# Reading a minibinder interface, mutation by mutation

The target was excinuclease ABC subunit C from Candidatus Giovannonibacteria, possibly a single domain of this DNA repair protein.

Target sequence: MYFVYVLQSQKDGIIHIGSTGNVEKRLLAHNAGKVSYTKHKKPWQLIYREEVRDKHRAFSLERFYKTPQGQSILKKKIESKSQA

Starting design: SPDIEKVKKLIEEAKRAKKAGSLDFNKYAKEATNIMDSLISRKGDSVDFDLENQYREALFPLEELLKKGDPSDYKLIYDIIIEILEIAIKILRQ

In silico complex, binder last:
């Protein structure tokens, strides 16, 4: 099982989008400072995740969410989930 | 393993380039991504998913930093390159 996940930096509010087989383990790695490109913005908060059954679709969805069109769709998904 | 030793040598070269403040990081980025793409293509489904995923996650910030072209980012660029090469070592040892 694969996930696309979104973290938000509690330091400056920037977003990190990624994919993993284990969201909890990956979040711990980011917050432990083990990832060079996210360590200076820790702590990170998980604000969204989405299950994807195929790894190639997970990679494609991650890249899509990094485009302007994908960002707009992702923002709506995050807002929808937080109001529920 | 000759593949592991080759990657270790490249890690040391990238570390020296980082310490020297070299702006020649595009060469190292290309070498690292060629190694990883070749490993993933060659090994297919035998590559651990989380290792492949960590590589693909690192590609986006690397590409954005290289596109931006700000010389002050060179240390982070080298750090990402070195992390990618360390993932290659882990794949070769799995």
């Amino acid at each position: 099982m694969y996930f696309v996940y979104v973290l938000q930096s509690q330091k400056d509010g920037i977003i990190h989008i990624g994919s993993t087989g284990n969201v909890e383990k990956r979040l711990l790695a980011h917050n432990a400072g083990k990832v060079s490109y996210t360590k200076h913005k820790k702590p990170w908060q998980l604000i969204y995740r989405e299950e994807v059954r195929d790894k190639h679709r997970a990679f494609s969805l991650e890249r899509f969410y990094k485009t302007p069109q994908g960002q707009s769709i992702l923002k709506k998904k995050i807002e929808s989930k937080s109001q529920a | 393993s000759p593949d592991i030793e080759k990657v270790k040598k490249l890690i040391e070269e990238a570390k020296r380039a980082k310490k020297a403040g070299s702006l020649d990081f595009n060469k190292y980025a290309k070498e690292a991504t060629n190694i990883m793409d070749s490993l993933i293509s060659r090994k297919g489904d035998s590559v651990d998913f989380d290792l492949e995923n960590q590589y693909r996650e690192a590609l986006f910030p690397l590409e954005e930093l290289l596109k931006k072209g700000d010389p002050s980012d060179y240390k982070l660029i080298y750090d990402i390159i070195i992390e990618i090469l360390e993932i290659a070592i882990k794949i070769l040892r799995q």

All structures and binding outcomes here were computed from models, and none was measured.

The 94-residue minibinder met the target mainly through helix 3. At one end, its F49 lay among target Y2, T20, G21, K55 and F59. In the middle, its N53 and E57 hydrogen-bonded to the target strand carrying S19. Farther along, its F60 touched target K66, while its P61 and helix 4 met the target loop containing S36 and Y37.

Each design was compared with the parent sequence, meaning the best one up to that point.

## Design 1: P61A

Binder P61, in helix 3, rested against target Y37. Where P61A was made, predicted affinity climbed, and this design became the parent sequence. Alanine kept the contact, and binder E57 gained a hydrogen bond to Y37. Proline lacks the backbone NH that a helix uses, so its removal probably let helix 3 settle better.

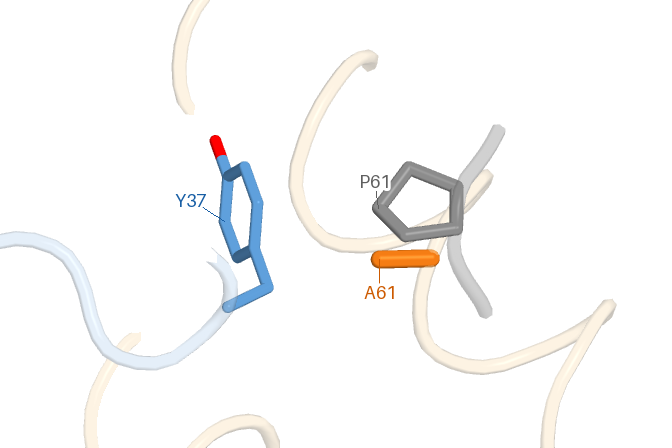
P61A beside target Y37, with the old side chain gray, the new one orange and target residues blue. Here and below, any dashes link polar atoms that lie close in one sampled model; the text follows the consensus of the predictions, so the two can differ.

## Design 2: D3S

Binder D3, in a loop, made no lasting contact with the target. For the D3S variant, predicted affinity stayed level with the parent's. Serine made no contact either, and the mutation was not kept.

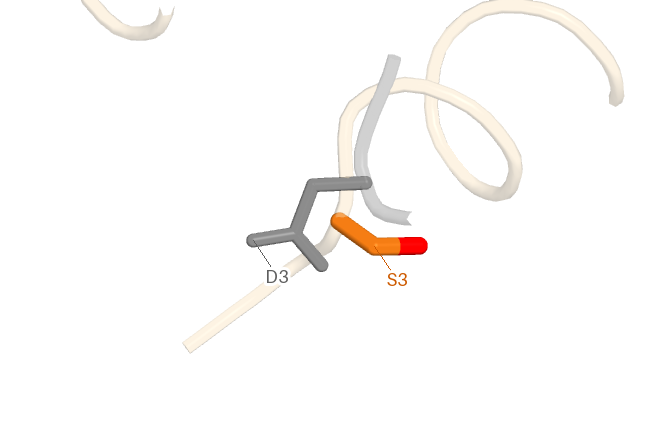
D3S, with no target residue near enough to draw.

## Design 3: E57I

Binder E57 hydrogen-bonded to target Y5, Y37 and the S19 backbone and formed a salt bridge with R26, though it lay near the like-charged E62. The binder bearing E57I was predicted to engage the target far less tightly than the parent. The model could not place it reliably. Isoleucine probably left these polar groups without a partner.

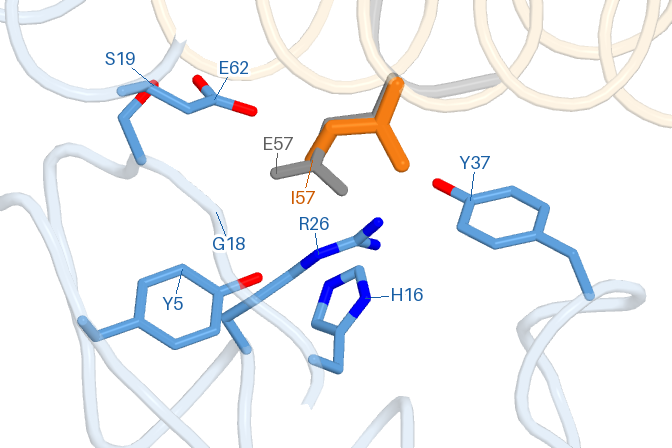
E57I overlaid on the parent's pose, near target Y5, H16, S19, R26, Y37 and E62.

## Design 4: F49L

Binder F49, in helix 3, nestled among target Y2, T20, G21, K55 and F59. With F49L, modelled binding was much looser. Leucine reached only Y2 and K55, and binder D45 lost its salt bridge to K55. A smaller side chain apparently could not span the surface that the flat ring covered.

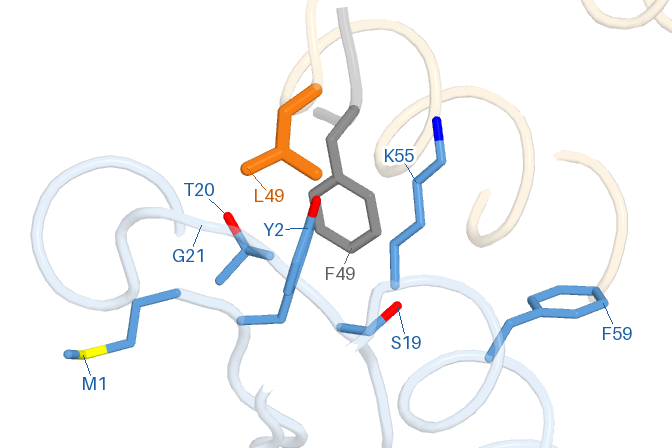
F49L among target Y2, T20, G21, K55 and F59.

## Design 5: E57K, F60Y and I80L

Binder E57 held its polar network, F60 touched target K66, and I80 in helix 4 touched target Y37. Together, the mutations severely compromised predicted affinity, and no dependable pose emerged. A positive charge near target R26 was a plausible cause, but the three effects could not be separated.

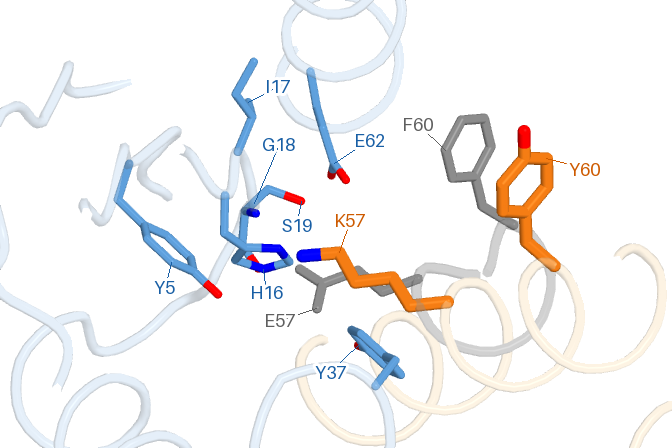
E57K and F60Y, with target Y5, H16, S19, Y37 and E62.

## Design 6: E57N and F60D

Binder E57 again sat between target R26 and E62, with F60 against target K66. In the calculations, E57N with F60D appeared to boost binding, and both were carried forward. N57 hydrogen-bonded to target E62 and K66, binder N53 also bonded to E62, and D60 only grazed K66. The neutral amide may have turned a repulsive neighbor into a partner, though neither mutation was tested alone here.

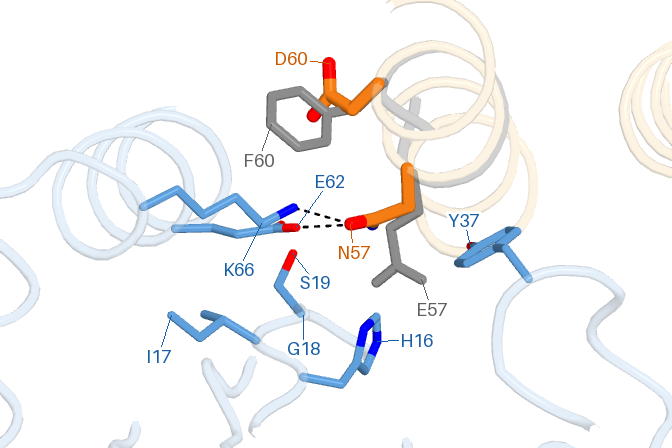
E57N and F60D near target S19, Y37, E62 and K66.

## Design 7: N57E

Binder N57 touched target Y37 and bonded to E62 and K66. Where glutamate was restored, predicted affinity slipped. The salt bridge to target R26 returned, but so did the like charge near E62, and binder N53 lost its bond to E62. With binder N53 and D60 present, the trade seemed unfavorable.

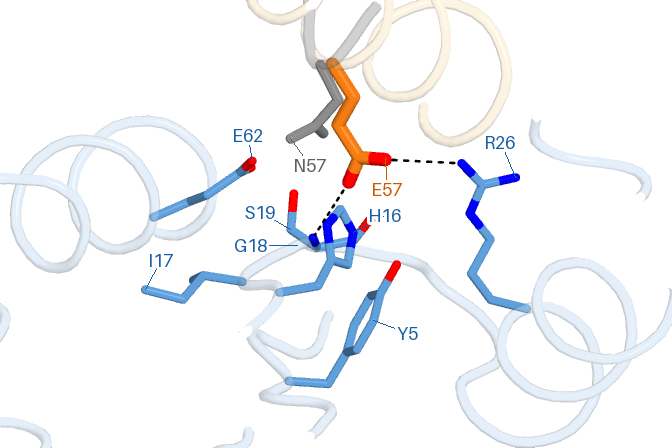
N57E among target Y5, S19, R26 and E62.

## Design 8: D50S, R56Y and D79Y

Binder D50 hydrogen-bonded to target T20 and the G21 backbone, R56 leaned on target F59, and D79 in helix 4 paired with target K39. For the triple variant, predicted affinity fell sharply, and its placement was uncertain. Lost polar contacts or the bulk of the tyrosines could have been responsible.

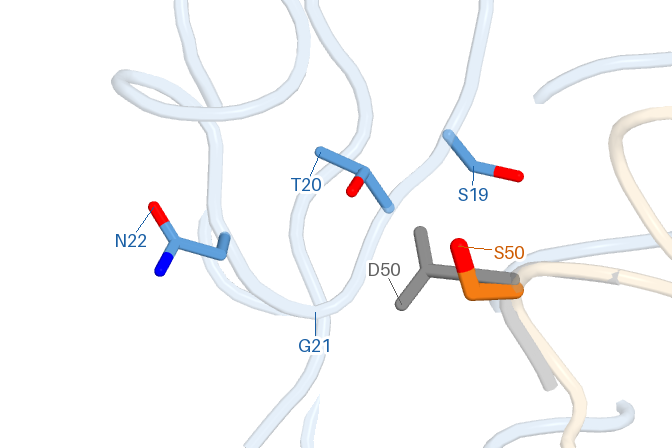
D50S overlaid on the parent's pose, beside target S19, T20, G21 and N22.

## Design 9: F49I

In this parent, binder F49 contacted target Y2, S19, T20, K55, A58 and F59. The binder bearing F49I was expected to hold the target far less tightly, and it found no reliable pose. As with leucine, hydrophobicity alone seemed a poor substitute for the ring's shape.

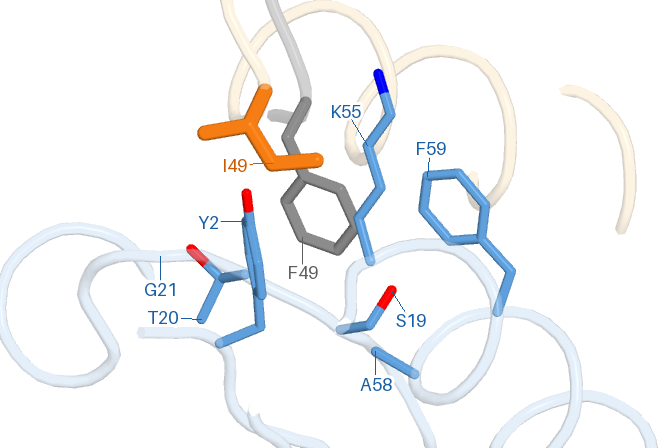
F49I among target Y2, S19, T20, K55, A58 and F59.

## Design 10: D24G and N57E

Binder D24 lay in a loop without steady target contact, while N57 bonded to target E62 and K66. With D24G and N57E, modelled binding was looser. G24 stayed off the interface, and E57 reached target R26 and Y37 but again approached E62. The result echoed design 7, pointing to N57E as the likely cause.

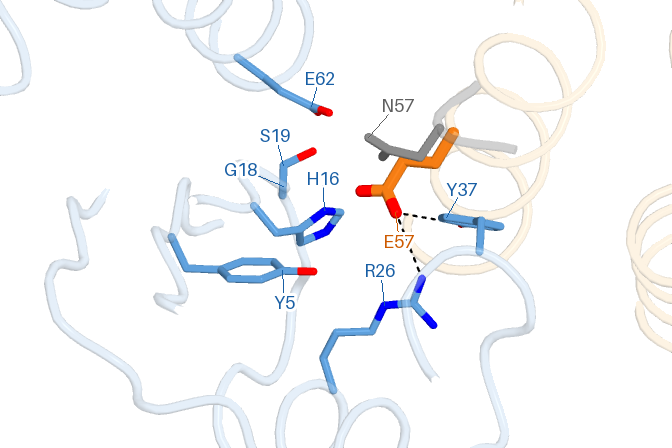
N57E near target Y5, S19, R26, Y37 and E62.

## Design 11: D60F

Binder D60 only brushed target K66. The D60F mutation greatly compromised predicted affinity. The ring found no steady partner, but the contacts did not explain so large a drop. Since F60 had been present before design 6, the result suggested that N57 depended on D60.

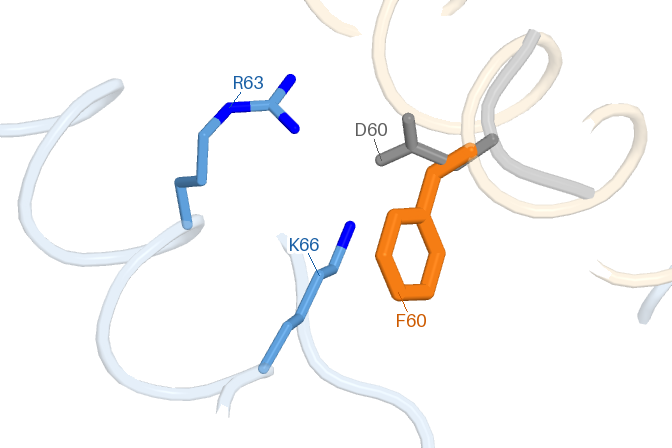
D60F near target R63 and K66.

## Design 12: N53G

Binder N53 hydrogen-bonded to target S19 and E62 and lay against F59. In the calculations, N53G appeared neutral, so the parent sequence stood. Glycine gave up those bonds and just skimmed F59, while binder A58 gained a backbone hydrogen bond to target Y37. Gains and losses may have cancelled.

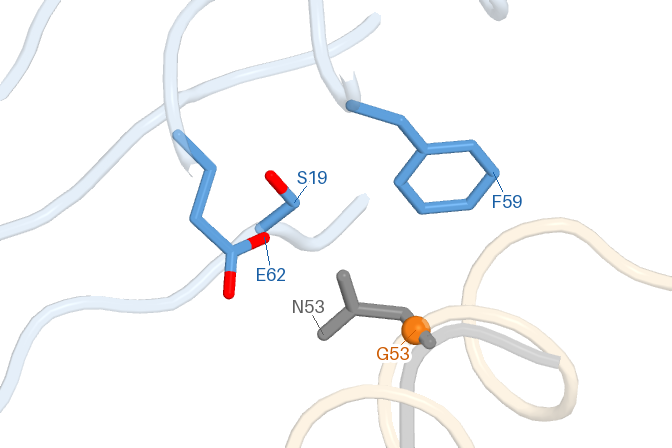
N53G beside target S19, F59 and E62.

## Design 13: D3S, N53G and N57E

Binder D3 was off the interface, N53 bonded to target S19 and E62, and N57 bonded to target E62 and K66. Where all three were changed, predicted affinity climbed, and this design became the parent sequence.

E57 now hydrogen-bonded to target Y5, H16, Y37 and the S19 backbone and paired with R26, with no close approach to E62. Separately, D3S and N53G had been neutral and N57E unfavorable. Because S3 touched nothing on the target, the likeliest reading was that removing the side chain at 53 let glutamate seat more fully.

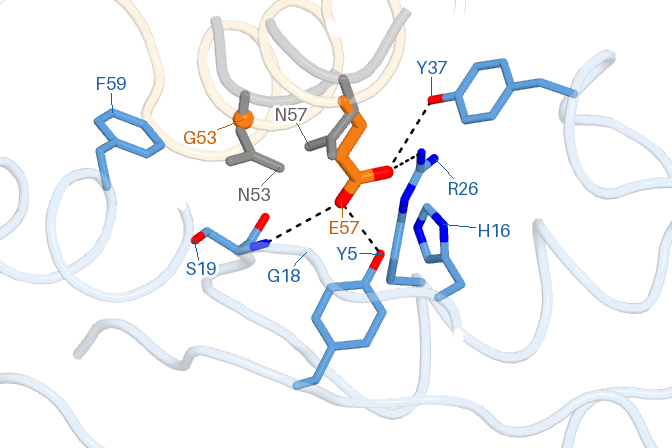
N57E and N53G with target Y5, H16, S19, R26, Y37 and F59.

## Design 14: E12R

Binder E12, in helix 1, had no steady target contact. For the E12R variant, predicted affinity stayed level, and the parent was retained. Arginine also stayed clear of the target, which probably explained why reversing the charge mattered little.

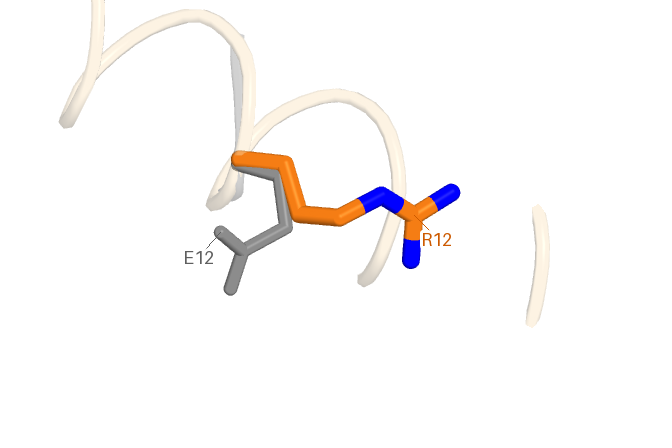
E12R, with no target residue in drawing range.

## Design 15: D60F

Binder D60 now formed a salt bridge with target K66 but sat near the like-charged E62. The binder bearing D60F was predicted to engage the target more tightly, and it became the parent sequence. The ring lay against K66, and the repulsion was gone. Unlike in design 11, the binder carried G53 and E57, so the best residue at 60 evidently depended on its neighbors.

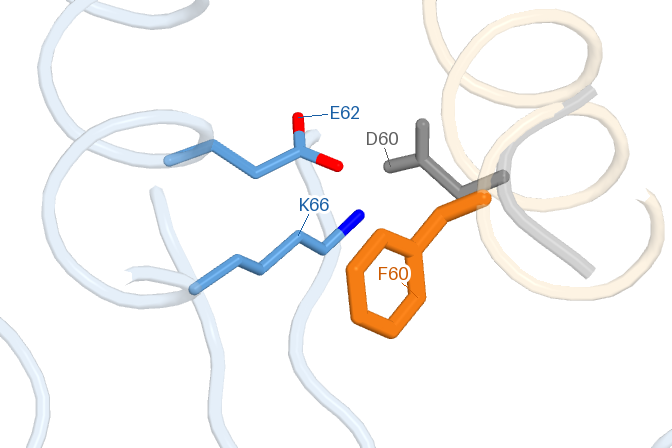
D60F beside target E62 and K66.

## Design 16: Q54R, F60M and I80M

Binder Q54 touched target R26, F60 touched target K66, and I80 touched target Y37. With all three mutated, modelled binding was much looser. The methionines kept their partners, but R54 put a positive charge beside R26, and binder E57 lost target H16 and neared E62. Repulsion may have disturbed the polar network, though no mutation was isolated.

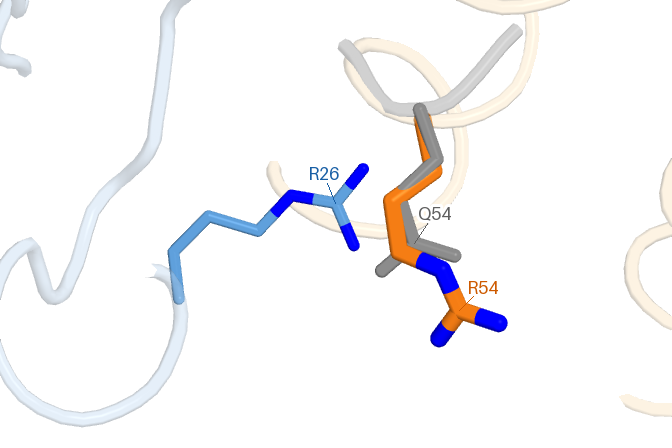
Q54R beside target R26.

## Design 17: K6E

Binder K6, in helix 1, made no lasting target contact. The K6E mutation spared predicted affinity and was not adopted. Glutamate likewise stayed out of the interface.

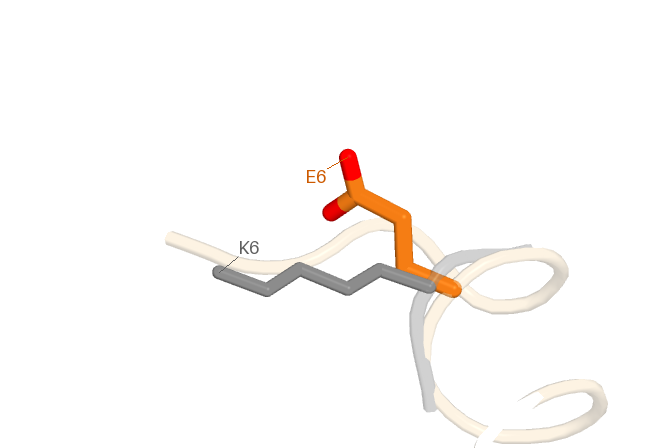
K6E, with no target residue close enough to show.

## Design 18: F49N and R56I

Binder F49 filled its site between target Y2 and F59, and R56 leaned on F59 near the like-charged R63. In the calculations, the pair appeared to compromise binding badly. The pose shifted: N49 hydrogen-bonded to target K55 and, through its backbone, Y2, while binder D50 lost its bond to target G21. I56 still touched F59. Given designs 4 and 9, losing the ring was the main suspect.

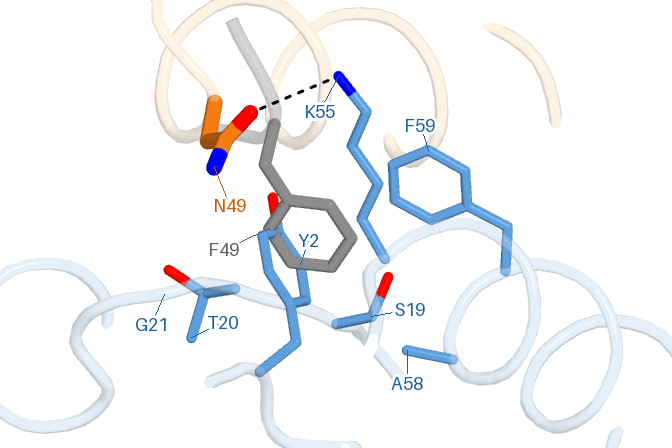
F49N among target Y2, S19, T20, K55, A58 and F59.

## Design 19: R56I, E57D and E83Q

Binder R56 touched target F59, E57 held its network around target Y5, H16, S19 and R26, and E83 in helix 4 bonded to target S36. Where these mutations were combined, predicted affinity dropped steeply. I56 and Q83 still reached F59 and S36. D57 paired with target R26 and K66 but lost Y5, H16 and S19 and approached E62. Aspartate was perhaps too short, although the other mutations could have contributed.

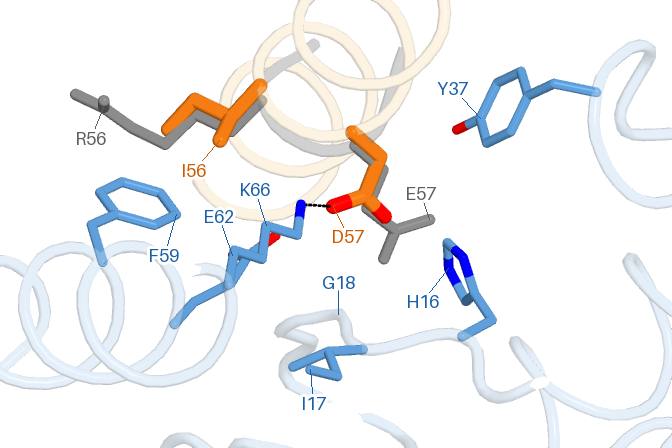
E57D and R56I with target H16, Y37, F59, E62 and K66.

## The final design

Design 15 was the best overall, with a confidently modelled interface and far better predicted binding than the start. It differed only by D3S, N53G and P61A, since binder positions 57 and 60 had returned to their original residues.

Final sequence: SPSIEKVKKLIEEAKRAKKAGSLDFNKYAKEATNIMDSLISRKGDSVDFDLEGQYREALFALEELLKKGDPSDYKLIYDIIIEILEIAIKILRQ

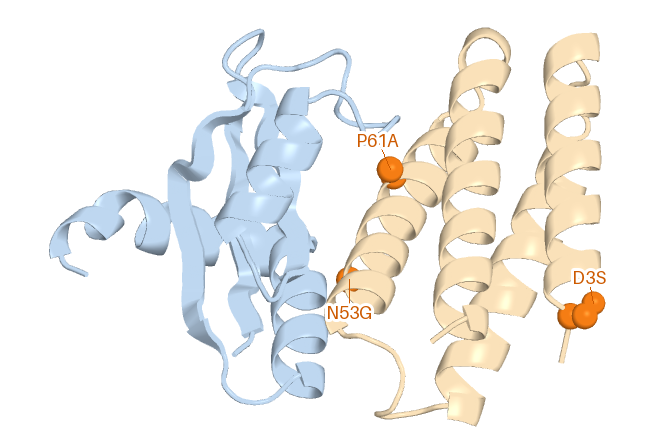
The final complex, with the target pale blue, the binder pale orange and side chains that differ from the start as orange spheres.

## What this target wants

The predictions favored phenylalanine at binder position 49, spanning target Y2, T20, K55 and F59. They favored glutamate at 57, reaching target Y5, H16, S19 and R26, provided it was accompanied by glycine at 53. In that setting, phenylalanine at 60 suited target K66 better than aspartate did. Asparagine at 57 with aspartate at 60 was a workable alternative, predicted to be weaker. Alanine was preferred to proline at 61, against target Y37.

Binder D50 at target T20 and G21, and I80 and E83 at the target's S36–Y37 loop, supplied persistent contacts, though none was tested alone. Mutations at binder positions 3, 6 and 12 mattered little by themselves.

The predictions disfavored smaller side chains at 49 and isoleucine at 57. Less certainly, they disfavored aspartate at 57, positive charge near target R26, and acids crowded against target E62. Binder positions 53, 57 and 60 were best chosen together.